# An antibody against a ubiquitin-like domain from Paramecium

How can one binding site accommodate both grease and charge? Our target, a ubiquitin-like domain-containing protein from Paramecium, posed that problem. Its strands displayed phenylalanine and leucine side chains, which favor burial, while the neighboring loops and helices carried a lysine and several carboxylates, which give up their water reluctantly.

The target sequence: MFSVLGTFFCLLCGSRKERKLLLLTIQDQNHNTYYIKAKPNMKIEEIKSKCGIESERSSLFLEKTLLEDDAKLKEYEITSDTHLTLLLHEEIEQ

The starting antibody Fv: VH: EVQLVESGGGLVQPGGSLRLSCAASGFNVRYSYNHWVRQAPGKGLEWVAGIFIYIEAIYYADSVKGRFTISADTSKNTAYLQMNSLRAEDTAVYYCARNNIRRGRAFDYWGQGTLVTVSS VL: DIQMTQSPSSLSASVGDRVTITCRASQDIKRYLAWYQQKPGKAPKLLISWASSKESGVPSRFSGSGSGTDFTLTISSLQPEDFATYYCQQDYEDHQTFGQGTKVEIK

Predicted complex (target, then binder):
């Protein structure tokens, strides 16, 4: 072991990797708020599933950006202080 | 079901102003993208502006930025295009269109169009 | 801005012919590409979104393909009602752009 500091940080990195979970605050148009813990590799559709929401019947936004269901959270600039906007679609058929 | 009806087109002199309306039914204007797309006589389609009230998004084509203002009145379920400092090259049929955000980003519903003629 | 280049600008074909229209984007737009049909005096009609997803009620003879920068609309057996102008459109960024259009004339 060349660095005691490096080894010590690796052990703490294990704990800090768990603290790398992002706490997402999500609000829908009906003023319901969802608090979701998510890993950066989690897909957007998985985040919606944690909210109890059908992926095809909702849209999730970071400010003005639509988050793609099959994209991973890490593909976006999202931190634990980030608020996301959820739109639950109306049942309107073409 | 879903319907978009444009109105407010007409003949106007260069430098003048005109306000177009797009009355929507069958969906809530607040929760979708509402767009204006124009087509000059014998020419192709040109996107002009878009609005999405719920996420506070407004976008303009460079050709109209600073002269045109898109807005919506959710109580009337109507989108608007205020066109100022009009030029001859703004002569076109103006279409209102909706983007269904449910995975589609394309314009799935269009109005019939309203003609704007800018001529001396 | 992302430039969309269609080809050909026009074509003439017989009923039953296979027609291919191409659309090239100036940068990678993944699959954010739509195709529209427009008949004279009418508003455009959405045919295909997400490069290849047909809209409800669109005849099976229409198909879309491609990703990245190169996209194709194919009409497998041209019908008289397919006389129209076709446009591609990118929806990858907030500023939308259309191709110049392809006019299909039936002999």
């Amino acid at each position: 072991m060349f660095s005691v500091l490096g080894t010590f940080f690796c052990l703490l990195c294990g704990s800090r990797k768990e603290r790398k979970l992002l706490l997402l605050t999500i609000q829908d148009q009906n003023h319901n708020t969802y608090y979701i813990k998510a890993k950066p590799n989690m897909k957007i559709e998985e985040i919606k599933s944690k909210c109890g929401i059908e992926s095809e019947r909702s849209s999730l936004f970071l400010e003005k950006t639509l988050l793609e269901d099959d994209a991973k959270l890490k593909e976006y600039e999202i931190t634990s202080d980030t608020h996301l906007t959820l739109l639950l679609h109306e049942e309107i058929e073409q | 079901e879903v319907q978009l009806v444009e109105s407010g087109g007409g003949l106007v002199q260069p430098g003048g102003s005109l306000r177009l309306s797009c009355a929507a039914s069958g969906f809530n204007v607040r929760y979708s993208y509402n767009h204006w797309v124009r087509q000059a006589p014998g020419k192709g389609l040109e996107w002009v502006a878009g609005i999405f009230i719920y996420i506070e998004a407004i976008y303009y084509a460079d050709s109209v930025k600073g002269r045109f203002t898109i807005s919506a009145d959710t109580s009337k379920n109507t989108a608007y295009l205020q066109m100022n400092s009009l030029r001859a090259e703004d002569t076109a049929v103006y279409y209102c269109a909706r983007n269904n955000i449910r995975r589609g980003r394309a314009f799935d519903y269009w109005g019939q169009g309203t003609l704007v003629t800018v001529s001396s | 801005d992302i430039q969309m280049t269609q080809s050909p600008s026009s074509l003439s074909a017989s009923v039953g012919d296979r027609v291919t229209i191409t659309c090239r984007a100036s940068q990678d737009i993944k699959r954010y590409l739509a195709w529209y049909q427009q008949k004279p005096g009418k508003a455009p009609k959405l045919l295909i979104s997400w490069a290849s997803s047909k809209e409800s009620g669109v005849p099976s003879r229409f198909s879309g393909s491609g990703s990245g920068t190169d996209f194709t609309l194919t009409i497998s057996s041209l019908q008289p009602e397919d006389f129209a102008t076709y446009y591609c459109q990118q929806d990858y960024e907030d500023h939308q752009t259309f191709g110049q259009g392809t006019k299909v004339e039936i002999k």

None of these antibodies was made or assayed, so every structure and every effect on binding is a prediction. The prefixes H: and L: mark the heavy and light chains, and residues without a prefix belong to the target. Numbering runs sequentially along each chain and follows no antibody scheme.

In the starting model, H:Tyr54 lay against Gln29, Thr85, Leu86 and Leu87 and hydrogen-bonded to the backbone of Gln29 and Leu86. H:Phe52, H:Ile55 and H:Ile101 gathered around Phe61, while H:Arg103, H:Arg105 and L:Tyr32 engaged Glu68. Each mutant was built on the best design so far, which we call the reference, and compared with it.

## The acidic loop and the strand beside it

The first mutant combined H:Ile101→Val, L:Lys30→Arg and L:Tyr32→Arg, and it ranked better than the start. In CDR-H3, the shorter valine stayed on Phe61 but exchanged Leu87 for Leu66. In CDR-L1, where L:Lys30 had found no lasting partner, the arginine formed salt bridges with Glu68 and Asp70. L:Arg32 replaced the tyrosine's hydrogen bond to Glu68 with a salt bridge. Positive charge plausibly suited this acidic loop, although no single change could take the credit. All three went into the new reference.

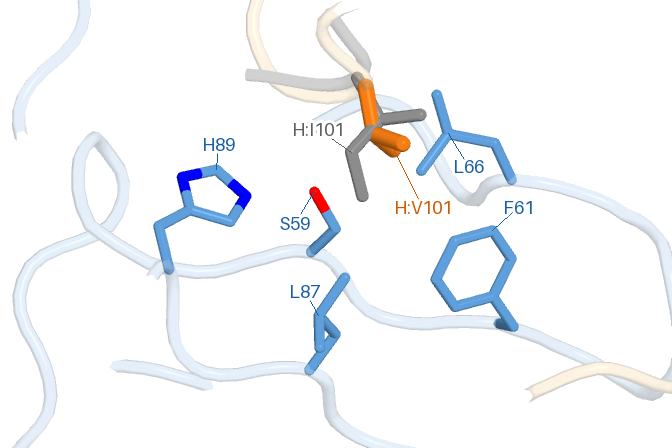
H:Ile101→Val near Phe61, Leu66 and Leu87, with the old side chain in gray, the new one in orange and target residues in blue. Each close-up shows one of several predicted models, with close polar atoms joined by dashes; the discussion ignores those that don't recur across predictions.

Next came H:Ile55→Val, H:Arg103→Leu and L:Arg32→Tyr, a mutant far inferior by the score. In the reference, H:Ile55 had rested on Phe61 and Lys64, L:Arg32 had paired with Glu68, and H:Arg103 no longer held a regular contact. The mutant could not be placed on the target with confidence, leaving no new contacts to inspect. Trimming a hydrophobic side chain while removing positive charge may have been too much at once.

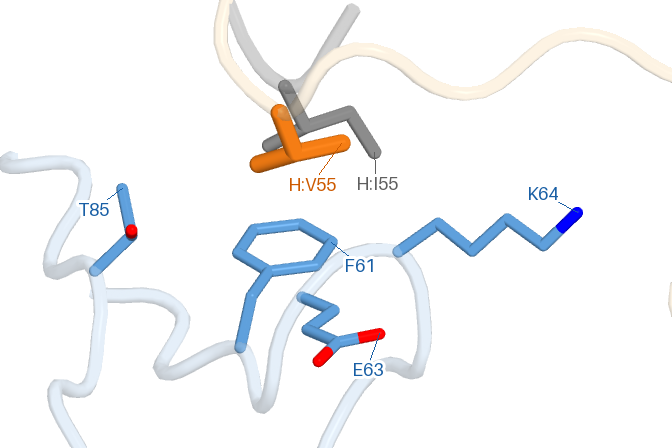
H:Ile55→Val, shown with Phe61, Glu63, Lys64 and Thr85.

With H:Arg30→Val, H:Arg102→Gly and L:Arg32→Tyr, the antibody was expected to be a weaker binder. Heavy-chain position 30, in CDR-H1, had no persistent contact either way. The glycine gave up the arginine's packing on His89 and only grazed Ser59. L:Tyr32 lay against Glu68 and hydrogen-bonded to it, but could not supply a salt bridge. That lost charge pair was one possible cause among several, and the reference stood.

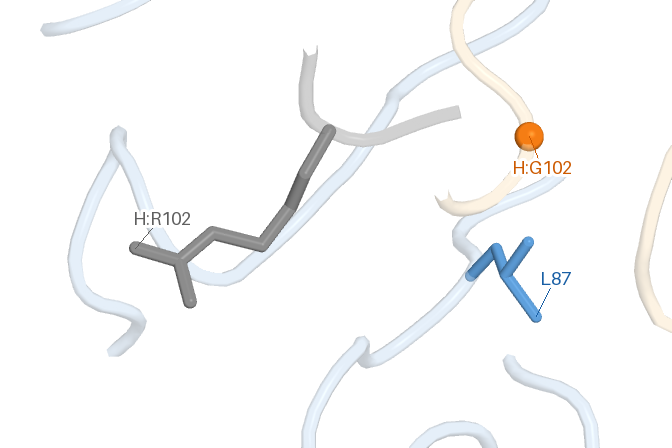
H:Arg102→Gly near Leu87, with the old binder laid onto the new pose.

The combination of H:Ile55→Val, H:Arg102→Ser and L:His95→Pro also ranked worse. Valine still met Phe61 and Lys64, serine still met His89, and position 95 in CDR-L3 remained without a stable partner. The visible loss lay elsewhere, in the salt bridge from L:Arg30 to Glu68. Smaller side chains or the rigid proline might have altered how the loops sat, but their effects could not be separated.

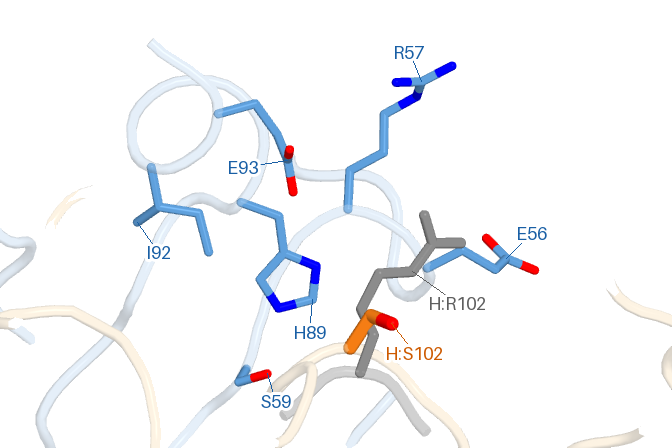
H:Ser102 after the change H:Arg102→Ser, with target residues including Ser59, His89 and Ile92.

## The helical end of the target

On its own, H:Ser32→Val was predicted to be beneficial. The serine in CDR-H1 had made no sustained contact, and the valine just brushed Ile92. Nearby, H:Asn28 gained a backbone-to-backbone hydrogen bond with that same isoleucine. So light a touch seemed too little to explain the gain; perhaps the branched side chain settled the loop where its backbone could pair with the target. This mutant became the reference.

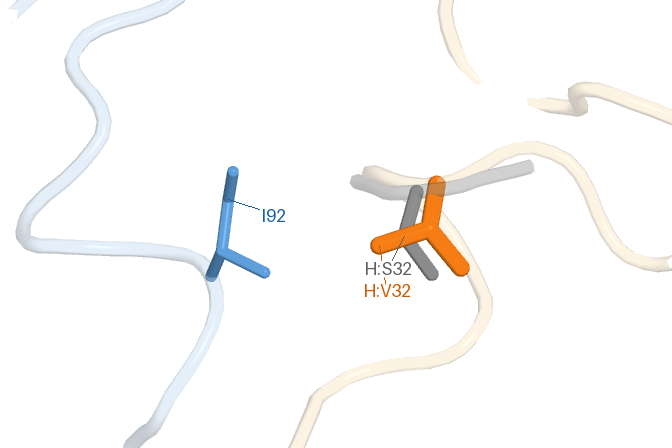
H:Ser32→Val beside Ile92.

## Around Phe61

H:Ile55→Ala ranked far worse. The isoleucine in CDR-H2 had covered Phe61 and Lys64, and with alanine there the model offered no reliable binding arrangement. Because this change came alone, it showed how much the prediction depended on that side chain. A methyl group was probably too small to span an aromatic ring and a lysine's hydrocarbon stem, whereas valine had reached both in one earlier mutant.

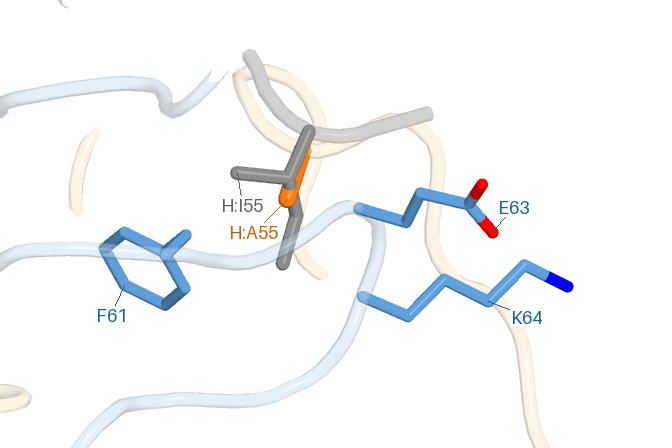
H:Ile55→Ala, shown with Phe61, Glu63 and Lys64.

The neighboring change H:Phe52→Ile was predicted to be deleterious. Phenylalanine had packed against Phe61, but isoleucine merely skimmed Leu87, and the antibody shifted. H:Tyr33 moved onto Phe61, and backbone hydrogen bonds appeared between H:Glu56 and Lys64 and between H:Val101 and His89. Meanwhile, H:Asn28 lost its bond to Ile92 and H:Arg102 its packing on His89. The new contacts did not compensate, which suggested that the aromatic ring had helped hold the antibody in register.

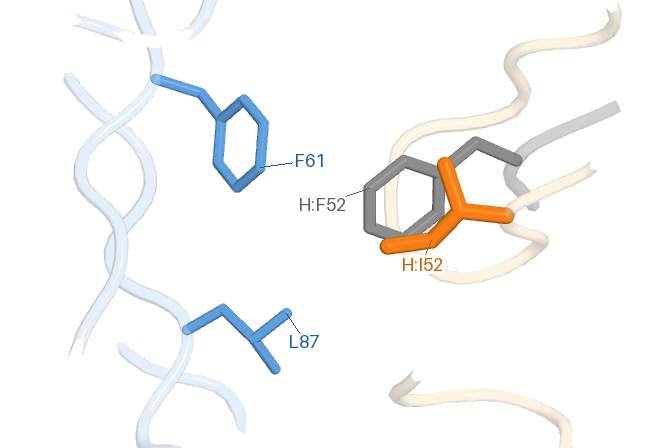
H:Phe52→Ile, shown with Phe61 and Leu87.

## The light-chain loops

L:Arg31→Lys was predicted to be neutral. Although it sat between the CDR-L1 arginines facing the acidic loop, neither side chain engaged the target consistently. The swap preserved the charge, and the reference kept its arginine.

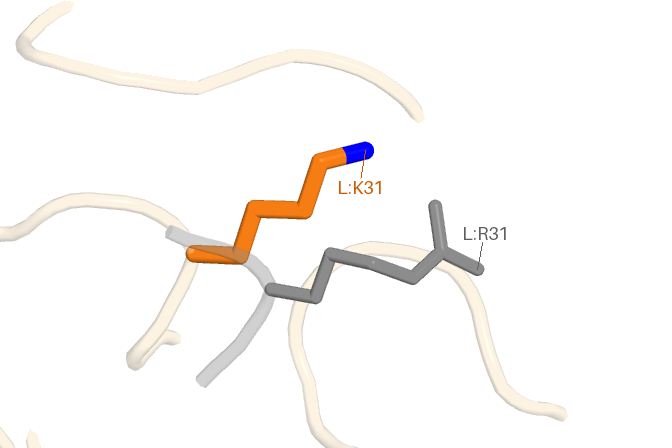
L:Arg31→Lys, with no target residue near enough to be drawn.

The mutant carrying L:Asp91→Ser was superior by the score. Neither residue at this CDR-L3 position had a firm contact with the target, yet packing appeared elsewhere: H:Val101 on Ser59, H:Arg102 on Ile92 and L:Arg30 on Glu68. Removing a carboxylate may have eased repulsion from an acidic surface, or let the adjacent loops settle differently. The serine was carried forward into the reference.

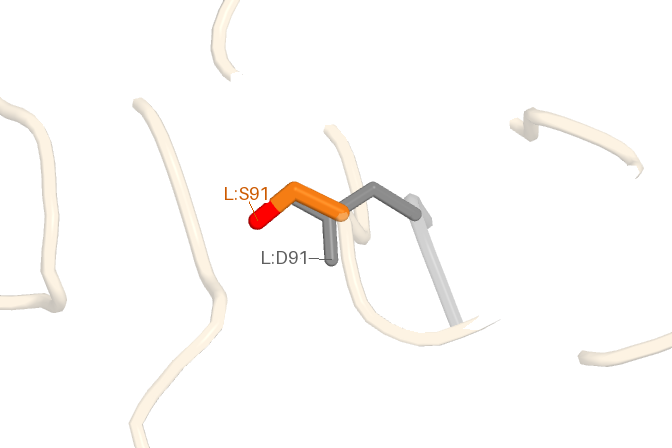
L:Asp91→Ser, with no target residue close enough to appear.

## Lys64 and the edges of the site

H:Glu56→Asp left the ranking about where it was. Both acids, in CDR-H2, made only glancing contact with Lys64. With the charge preserved, the length of the side chain seemed to matter little, and the glutamate stayed.

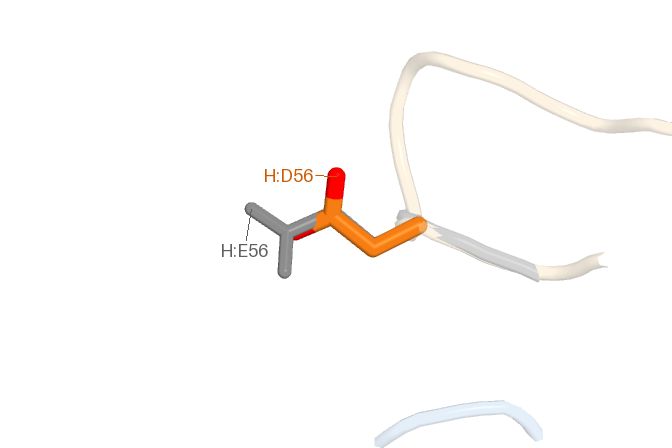
H:Glu56→Asp, with no target residue within drawing range.

For H:Tyr59→Leu, the prediction was a much weaker binder. The tyrosine had only fleetingly touched Lys64; leucine lost even that, and H:Arg102 came off Ile92. These small differences did not account for so large a drop. The ring may have supported the shape of CDR-H2.

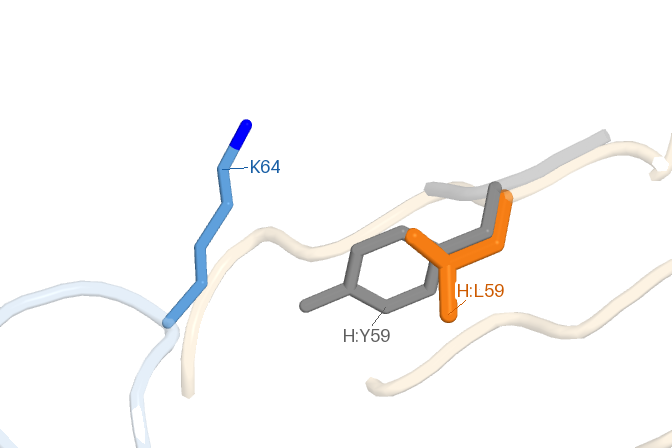
H:Tyr59→Leu near Lys64.

Together, H:Asn34→Met, H:Glu56→Asp and H:Arg105→Gly were inferior by the score. Position 34 had no settled contact before or after, and position 56 still grazed Lys64. H:Arg105 in CDR-H3 had leaned on Leu66, a contact that glycine lost. Packing also disappeared between H:Tyr31 and Ile92, H:Val101 and Ser59, and L:Arg32 and Glu68. Since the aspartate alone had been neutral, suspicion fell on the methionine, the glycine or both.

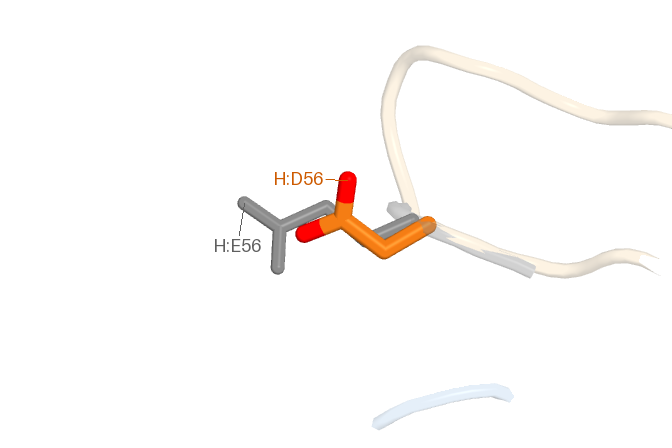
H:Glu56→Asp, with no target residue lying close enough to show.

H:Ala57→Val was predicted to be strongly deleterious. Like the alanine, the valine sat against Lys64, but H:Ile55 lost its hold on that lysine and L:Arg32 its packing on Glu68. The added bulk in CDR-H2 probably crowded a close fit and displaced its neighbors.

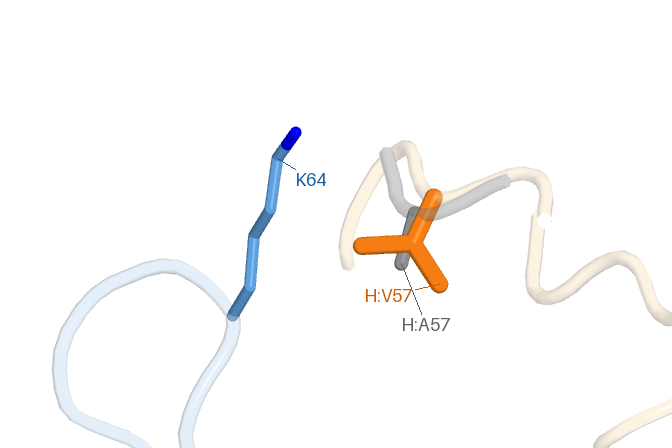
H:Ala57→Val against Lys64.

Taken alone, H:Arg102→Gly ranked about level with the reference and was not adopted. The arginine had lain across His89 and Ile92, while glycine scarcely reached His89. Visible contacts could evidently be dispensable. This also cautioned against blaming position 102 for the earlier combined mutants, though those had been built on a different reference.

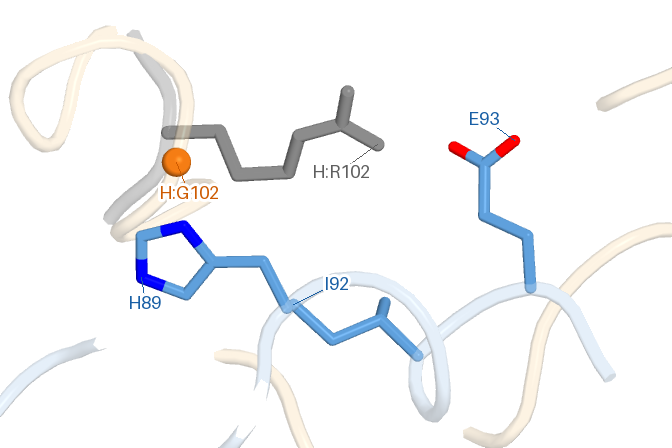
H:Arg102→Gly, shown with His89, Ile92 and Glu93.

H:Tyr33→Met was expected to weaken binding. The tyrosine in CDR-H1 had lightly touched Phe61, the methionine made no dependable contact, and H:Arg102 again left Ile92. A flexible chain may have braced the surrounding loops less well than a ring.

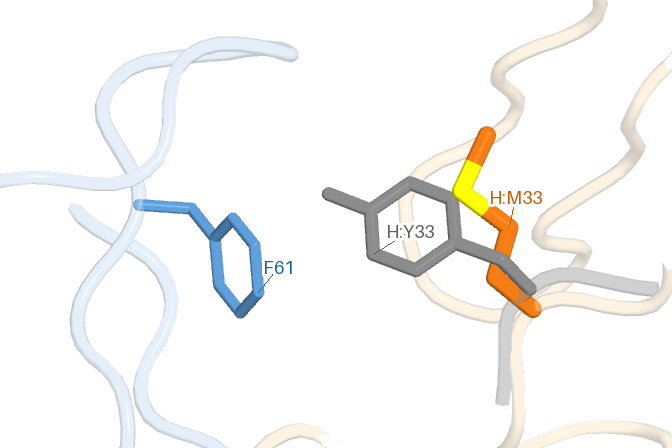
H:Tyr33→Met near Phe61.

L:Asp94→Tyr ranked worse. The aspartate in CDR-L3 had been in marginal contact with Lys64, whereas tyrosine found no regular partner, and both H:Tyr31 and H:Arg102 lost their packing on Ile92. A negative charge near the lysine may have helped even without a salt bridge, or the larger ring may have fitted poorly.

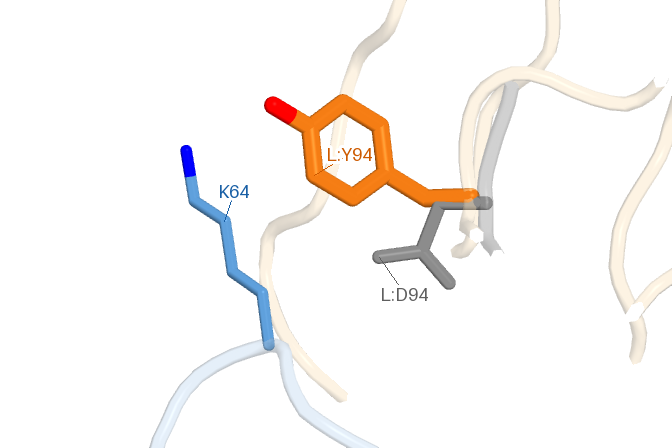
L:Asp94→Tyr near Lys64.

## The interface as a whole

The best design overall carried H:Ser32→Val, H:Ile101→Val, L:Lys30→Arg, L:Tyr32→Arg and L:Asp91→Ser. It ranked far better than the start, and its interface was predicted with confidence.

Its sequence: VH: EVQLVESGGGLVQPGGSLRLSCAASGFNVRYVYNHWVRQAPGKGLEWVAGIFIYIEAIYYADSVKGRFTISADTSKNTAYLQMNSLRAEDTAVYYCARNNVRRGRAFDYWGQGTLVTVSS VL: DIQMTQSPSSLSASVGDRVTITCRASQDIRRRLAWYQQKPGKAPKLLISWASSKESGVPSRFSGSGSGTDFTLTISSLQPEDFATYYCQQSYEDHQTFGQGTKVEIK

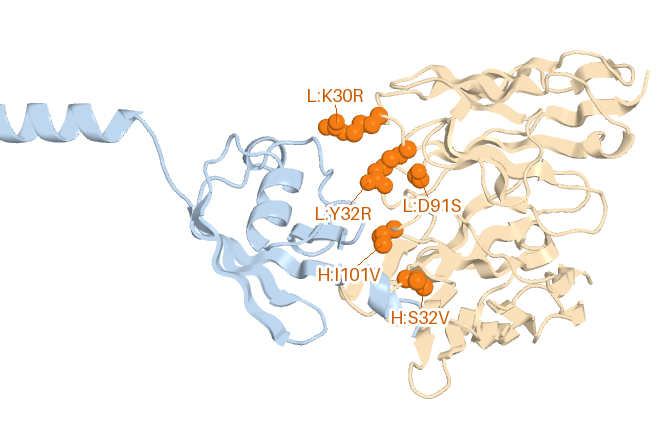
The final complex, with the target in pale blue, the antibody in pale orange and the side chains that differ from the start as orange spheres.

So what did the predictions favor for this target? On the strands, they favored an aromatic ring at H:52 and a substantial aliphatic side chain at H:55, both against Phe61. H:Tyr54 and H:Tyr31 covered Gln29 and Leu87, though neither was ever varied. Beside Lys64, they preferred a small alanine at H:57, accepted either acid at H:56, and preferred aspartate to tyrosine at L:94.

On the acidic side, the favored design paired L:Arg32 with Glu68 and L:Arg30 with Asp70 and Glu75, and had neutral serine at L:91. H:Arg105 rested on Leu66, and H:Val101 on Ser59 and His89. At the helical end, valine at H:32 accompanied the backbone bond from H:Asn28 to Ile92, and H:Arg98 paired with Glu93, while the side chain at H:102 was dispensable in the best design.

The predictions argued against shrinking H:55 to alanine, enlarging H:57, or giving up the rings at H:33, H:52 and H:59, even where a ring hardly touched the target.